# Editing a minibinder against a BTB domain-containing protein

The target is a BTB domain-containing protein from Euteleostomi.

Target sequence: MTVVSMDGLIQEEPFQAVLQYLYTGSLDEGRGDLMQVATIAELLEVFDLRMMVANVLNRESFMNQEITKAFHVRRANRIKECLSKGTFADVVFCLDDGYLPAHKPLLISSCDWMAAMFRGSFMESYIKEVSVRV

Starting binder sequence: SYASEIEALIDIIMTVLSPPEMTINMFQFIMYLRADIMVLMEQMEEEGEEGYEEVLELYEGARAVIEERREQFVEENKDDPEKMAEYEAVMN

Backbone model:
Amino acid sequence: MTVVSMDGLIQEEPFQAVLQYLYTGSLDEGRGDLMQVATIAELLEVFDLRMMVANVLNRESFMNQEITKAFHVRRANRIKECLSKGTFADVVFCLDDGYLPAHKPLLISSCDWMAAMFRGSFMESYIKEVSVRV
Amino acid sequence: SYASEIEALIDIIMTVLSPPEMTINMFQFIMYLRADIMVLMEQMEEEGEEGYEEVLELYEGARAVIEERREQFVEENKDDPEKMAEYEAVMN
């Protein structure tokens, strides 16, 4: 497990809003001080999130729907790249004709069968070989 | 595909351009999307994905609409020097 210490005046609620944006593309306006959210977005170079905060303050909420749409377009491409490159893979499928690395959080969130299969091996960097007959 | 991603971003641009009145924040967002599209089109060409000419036509059509709305914004606001200064700062 990696622990990152965030120095300075970064507080839990605005950071949770930033994480929620990074996961969903949506700004939770009720989670923390919006100015702190914008400060963290600037620090992390999340320019779309900083623009979303500005749009809320300027009462231009129409724009945020479009920013969220753009987020999902980009995320789909980035997820495909992670799969193709195997970057930070935490599971490998052993197949008749090769090996495919993948990412448990994505599999578990998208497939109930995968969630059930990985139960108990998700919590640690513990590596377990899994055999599946189809 | 690069093509489907570019088309989705162009659709977003066209939606943002749909209101009769434009704001400077709308133009700023469109400029960010246009920059993203240009990077994706470069990558599409480098990887040899088919359909580049069709995507280029779509992009050039969107660019023409952006320019028309920019000209309209300038004409509507030419007598407001504070707003024109802010607009020039964003668009340059």
């Amino acid at each position: 497990m990696t622990v990152v210490s965030m120095d300075g005046l970064i507080q839990e609620e605005p950071f949770q809003a930033v994480l929620q944006y990074l996961y969903t593309g949506s700004l939770d306006e009720g989670r923390g001080d919006l100015m702190q959210v914008a400060t963290i977005a600037e620090l992390l170079e999340v320019f779309d999130l900083r623009m979303m905060v500005a749009n809320v303050l300027n009462r231009e909420s129409f724009m945020n729907q479009e920013i969220t749409k753009a987020f999902h377009v980009r995320r789909a491409n980035r997820i495909k790249e992670c799969l193709s490159k195997g970057t930070f893979a935490d599971v490998v499928f052993c197949l008749d004709d090769g090996y495919l690395p993948a990412h448990k959080p994505l599999l578990i969130s998208s497939c109930d069968w995968m969630a059930a299969m990985f139960r108990g091996s998700f919590m640690e960097s513990y590596i377990k070989e899994v055999s599946v007959r189809v | 595909s690069y093509a489907s991603e570019i088309e989705a971003l162009i659709d977003i641009i066209m939606t943002v351009l749909s209101p009769p009145e434009m704001t400077i924040n709308m133009f700023q967002f469109i400029m960010y999307l246009r920059a993203d599209i240009m990077v994706l089109m470069e990558q599409m060409e480098e990887e040899g994905e088919e359909g580049y000419e069709e995507v280029l036509e779509l992009y050039e059509g969107a660019r023409a609409v952006i320019e028309e709305r920019r000209e309209q914004f300038v004409e509507e606001n030419k007598d407001d020097p504070e707003k024109m200064a802010e607009y020039e700062a964003v668009m340059n």

All structures and binding effects described here are computed predictions, not measurements.

## P19R and Y32T

Together, these binder edits are predicted to boost binding, and the variant becomes the running best. Loop residue 19 lies against target F62 as either proline or arginine. In helix 2, Y32 rests on target M51, whereas the smaller T32 only grazes target R74. These contacts offer no clear reason for the gain.

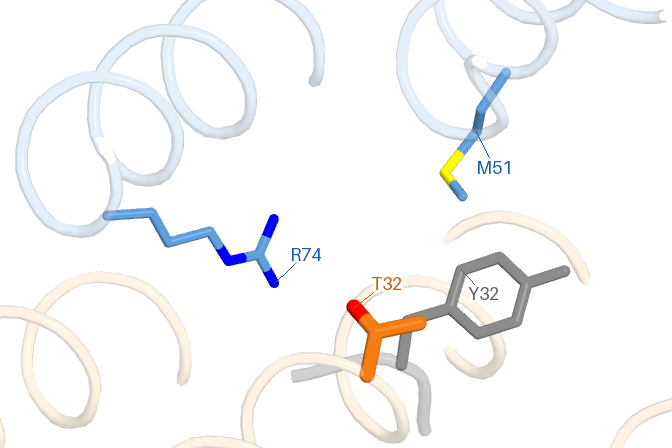
Y32T beside target M51 and R74, with the old side chain gray, the new one orange and target residues blue. Here and below, any dashes link polar atoms that lie close in one sampled model; the text follows the consensus of the predictions, so the two can differ.

## R19Y

With R19Y, the modelled interaction is about as strong as before, so R19 stays. Tyrosine leans on target F62 just as arginine does, and an aromatic partner brings no evident advantage.

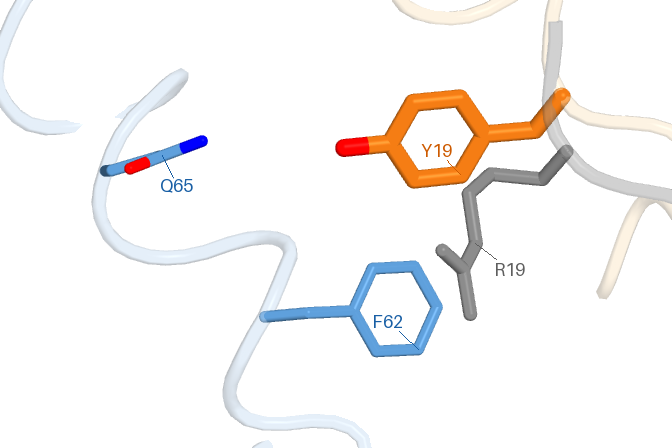
R19Y with target F62 and Q65.

## R19P

Restoring proline leaves the variant level with the running best by the score, and R19 is retained. Proline also contacts target F62. Since this variant is simply the starting design plus Y32T, the earlier gain probably comes from the threonine.

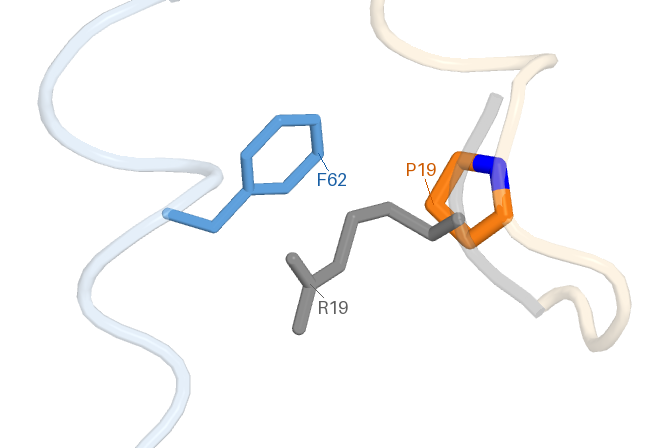
R19P next to target F62.

## L33E

L33E is predicted to diminish binding and is dropped. In helix 2, L33 lightly brushes target A70 and R74. Glutamate forms a salt bridge with R74 but also approaches target D48, so repulsion between the two acids may outweigh the new pairing.

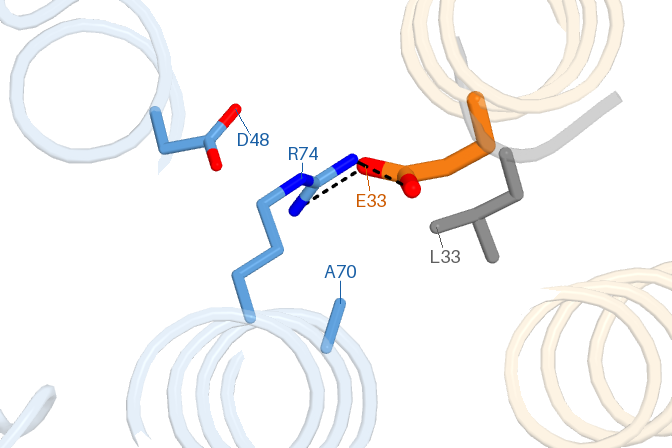
L33E among target D48, A70 and R74.

## V16S and L33R

This variant is expected to be a much weaker binder and is discarded. It has no reliable docked arrangement from which to read new contacts. Serine shrinks a helix 1 side chain that rests on target E66, while arginine brings positive charge to a position near target R74. Either could be responsible.

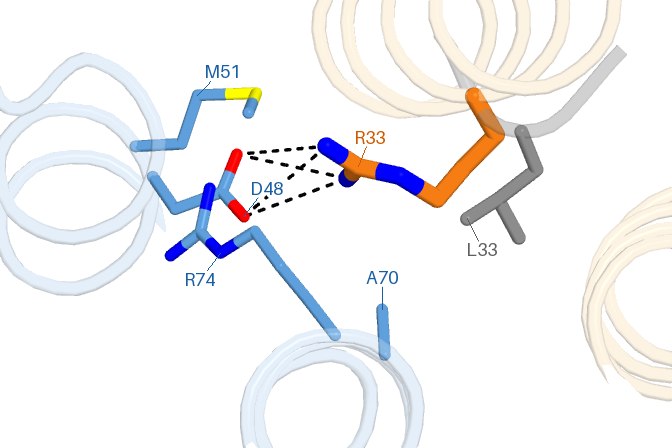
L33R with target D48, M51, A70 and R74.

## F29Q

The modelled interaction gets stronger with F29Q, giving a new running best. In helix 2, F29 touches target M51, M63, E66, I67 and A70. Glutamine keeps M51 and M63 and adds a hydrogen bond to target N55.

The binder also shifts. Its S1 gains a backbone hydrogen bond to target N77, and its E5 meets target R74 and forms a salt bridge with R78, while binder L9 and I12 give up some packing. The benefit may come from this repositioning as well as from glutamine's polar tip.

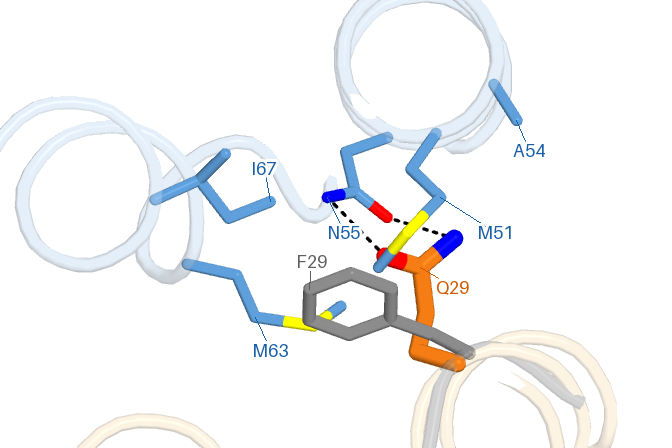
F29Q near target M51, A54, N55, M63 and I67, with the old binder laid onto the new pose.

## A8M and Q29I

The pair is far inferior by the score and is not kept. No trustworthy pose emerges, so any explanation is tentative. A8 in helix 1 sits against target A70 and V73, where methionine may be too bulky, and isoleucine cannot reproduce Q29's hydrogen bond to target N55.

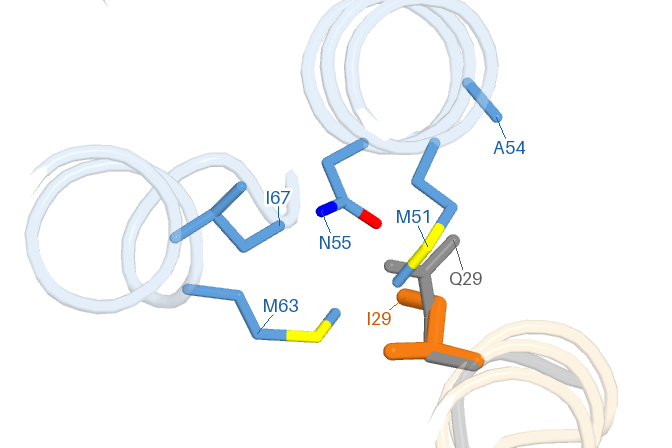
Q29I, laid onto the earlier design's pose, near target M51, A54, N55, M63 and I67.

## E5L and N25Q

These edits are predicted to diminish binding sharply, and both are dropped. The variant cannot be placed on the target with confidence. Leucine cannot supply E5's hydrogen bond to target N77 or its salt bridge with R78. In helix 2, N25 hydrogen-bonds to target N55 and E60, and the longer glutamine may not fit that geometry.

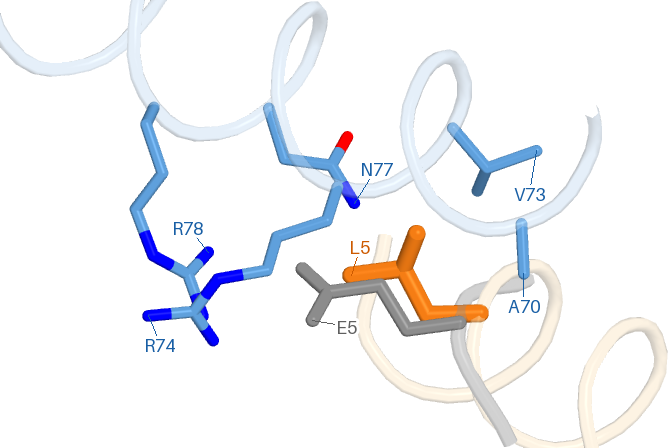
E5L, laid onto the earlier design's pose, with target A70, V73, R74, N77 and R78.

## D36E

D36E is superior by the score and joins the running best. By this stage, D36 in helix 2 has no consistent target partner, and the longer glutamate only just reaches target F47. Binder Q29 also gains a hydrogen bond to the backbone of target M51, so the benefit may be indirect.

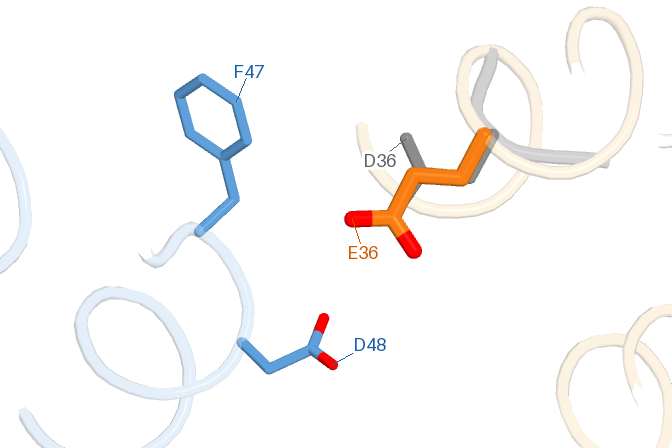
D36E beside target F47 and D48.

## M26T

M26T is predicted to leave binding essentially unchanged, so M26 remains. This helix 2 methionine touches target E60 and F62, while threonine reaches only F62. New packing of binder I12 and T15 on target M63 may compensate, though binder D11 also comes near the like-charged target E66.

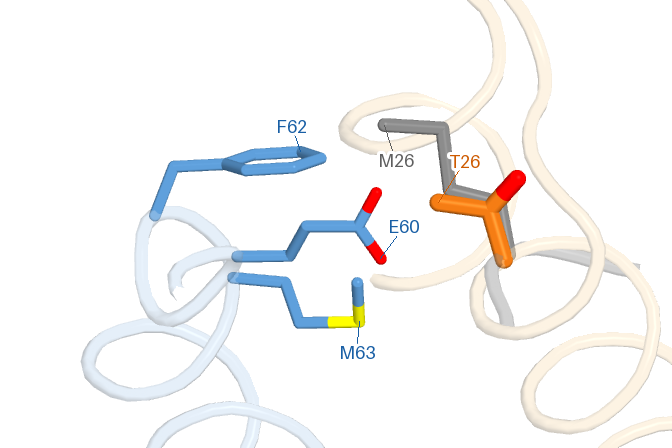
M26T with target E60, F62 and M63.

## N25L

The modelled interaction gets much weaker with N25L, which is rejected. Leucine preserves the packing on target N58 but loses the hydrogen bonds to N55 and E60. Binder T23 and M26 lose their hold on E60 too. A new salt bridge from binder R19 to E60 apparently cannot replace this polar network.

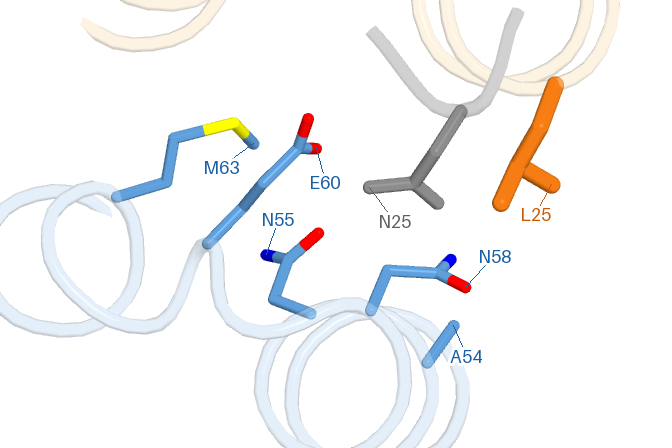
N25L among target A54, N55, N58, E60 and M63.

## E5I and Q29L

A much weaker binder is expected from this pair, so the running best stands. I5 touches target V73 and N77, but glutamate's hydrogen bond and salt bridge are gone. L29 contacts target M51, M63 and I67 without either of glutamine's hydrogen bonds. The binder shifts, and its S1 loses target N77. Hydrophobic packing seems a poor substitute for these polar bonds, though the two edits cannot be judged separately.

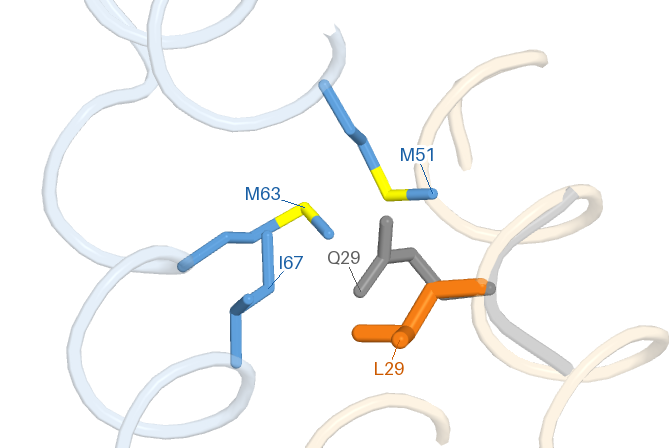
Q29L near target M51, M63 and I67, with the old binder laid onto the new pose.

## N25R and E36I

This variant is far inferior by the score and is set aside. Its direct contacts look reasonable: R25 keeps the hydrogen bond to target N55 and forms a salt bridge with E60, while I36 settles against target F47. As with N25L, however, binder T23 and M26 lose target E60. A larger residue at 25 may disturb its neighbors, although E36I could also contribute.

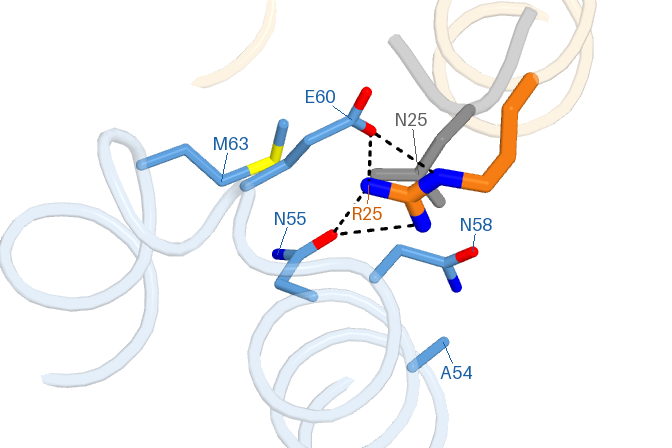
N25R with target A54, N55, N58, E60 and M63.

## Q29E and E36S

A large drop in binding is predicted, and neither edit is kept. E29 retains target M51, M63 and the hydrogen bond to N55, but it lacks the amide NH₂ needed to donate to the M51 backbone. It also puts a charge against nonpolar side chains. S36 loses the faint contact with target F47, and its share of the drop is unknown.

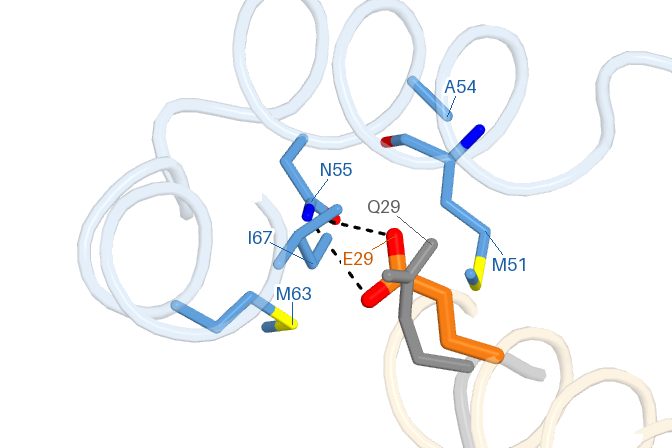
Q29E among target M51, A54, N55, M63 and I67.

## D11K and T15I

These helix 1 edits yield what is expected to be a stronger binder, and both enter the running best. D11 only skims the like-charged target E66, whereas lysine forms a salt bridge with it, despite lying near target K69. I15 keeps threonine's contacts with target F62 and E66 and offers more nonpolar surface. Either edit could account for the gain.

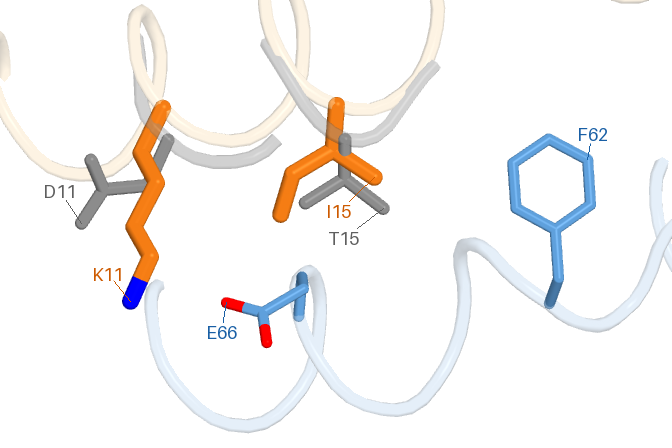
T15I and D11K with target F62 and E66.

## E5K

The modelled interaction gets far weaker with E5K, so E5 stays. Glutamate lies against target V73, R74 and N77, hydrogen-bonds to N77 and pairs with R78. Lysine makes only glancing contact with V73 and R74, and binder Q29 loses its bond to the target M51 backbone. This single edit suggests that the arginine-rich patch needs an acidic partner.

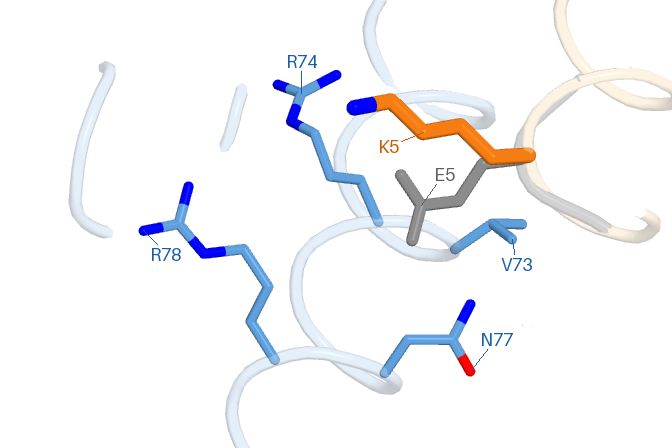
E5K beside target V73, R74, N77 and R78.

## What this target wants from a binder

The overall best design carries D11K, T15I, P19R, F29Q, Y32T and D36E. It is far superior to the start by the score, and its interface is predicted with confidence.

Final binder sequence: SYASEIEALIKIIMIVLSRPEMTINMFQQIMTLRAEIMVLMEQMEEEGEEGYEEVLELYEGARAVIEERREQFVEENKDDPEKMAEYEAVMN

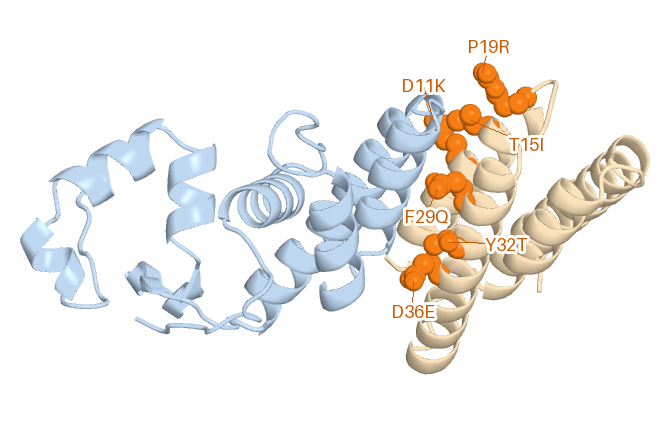
The final complex, with the target pale blue, the binder pale orange and side chains that differ from the start as orange spheres.

The predictions favor three polar anchors on the binder: an acidic E5 facing target N77 and R78, a compact N25 bridging target N55 and E60, and a neutral Q29 bonding to target N55 and the M51 backbone.

Around them, binder A8, I12, I15, V16, T32 and L33 pack against the target surface formed by M51, F62, M63, E66, I67 and A70. Lysine at 11, facing target E66, is favored together with isoleucine at 15. Threonine appears preferable to tyrosine at 32, and glutamate to aspartate at 36. Binder positions 19 and 26, both on target F62, tolerate the substitutions tried.

The predictions argue against a positive charge at 5, leucine at 25 and an acid at 33. Variants with aliphatic residues at 5 or 29, longer polar residues at 25, or glutamate at 29 also fare poorly, though each carries a second edit that may share the blame.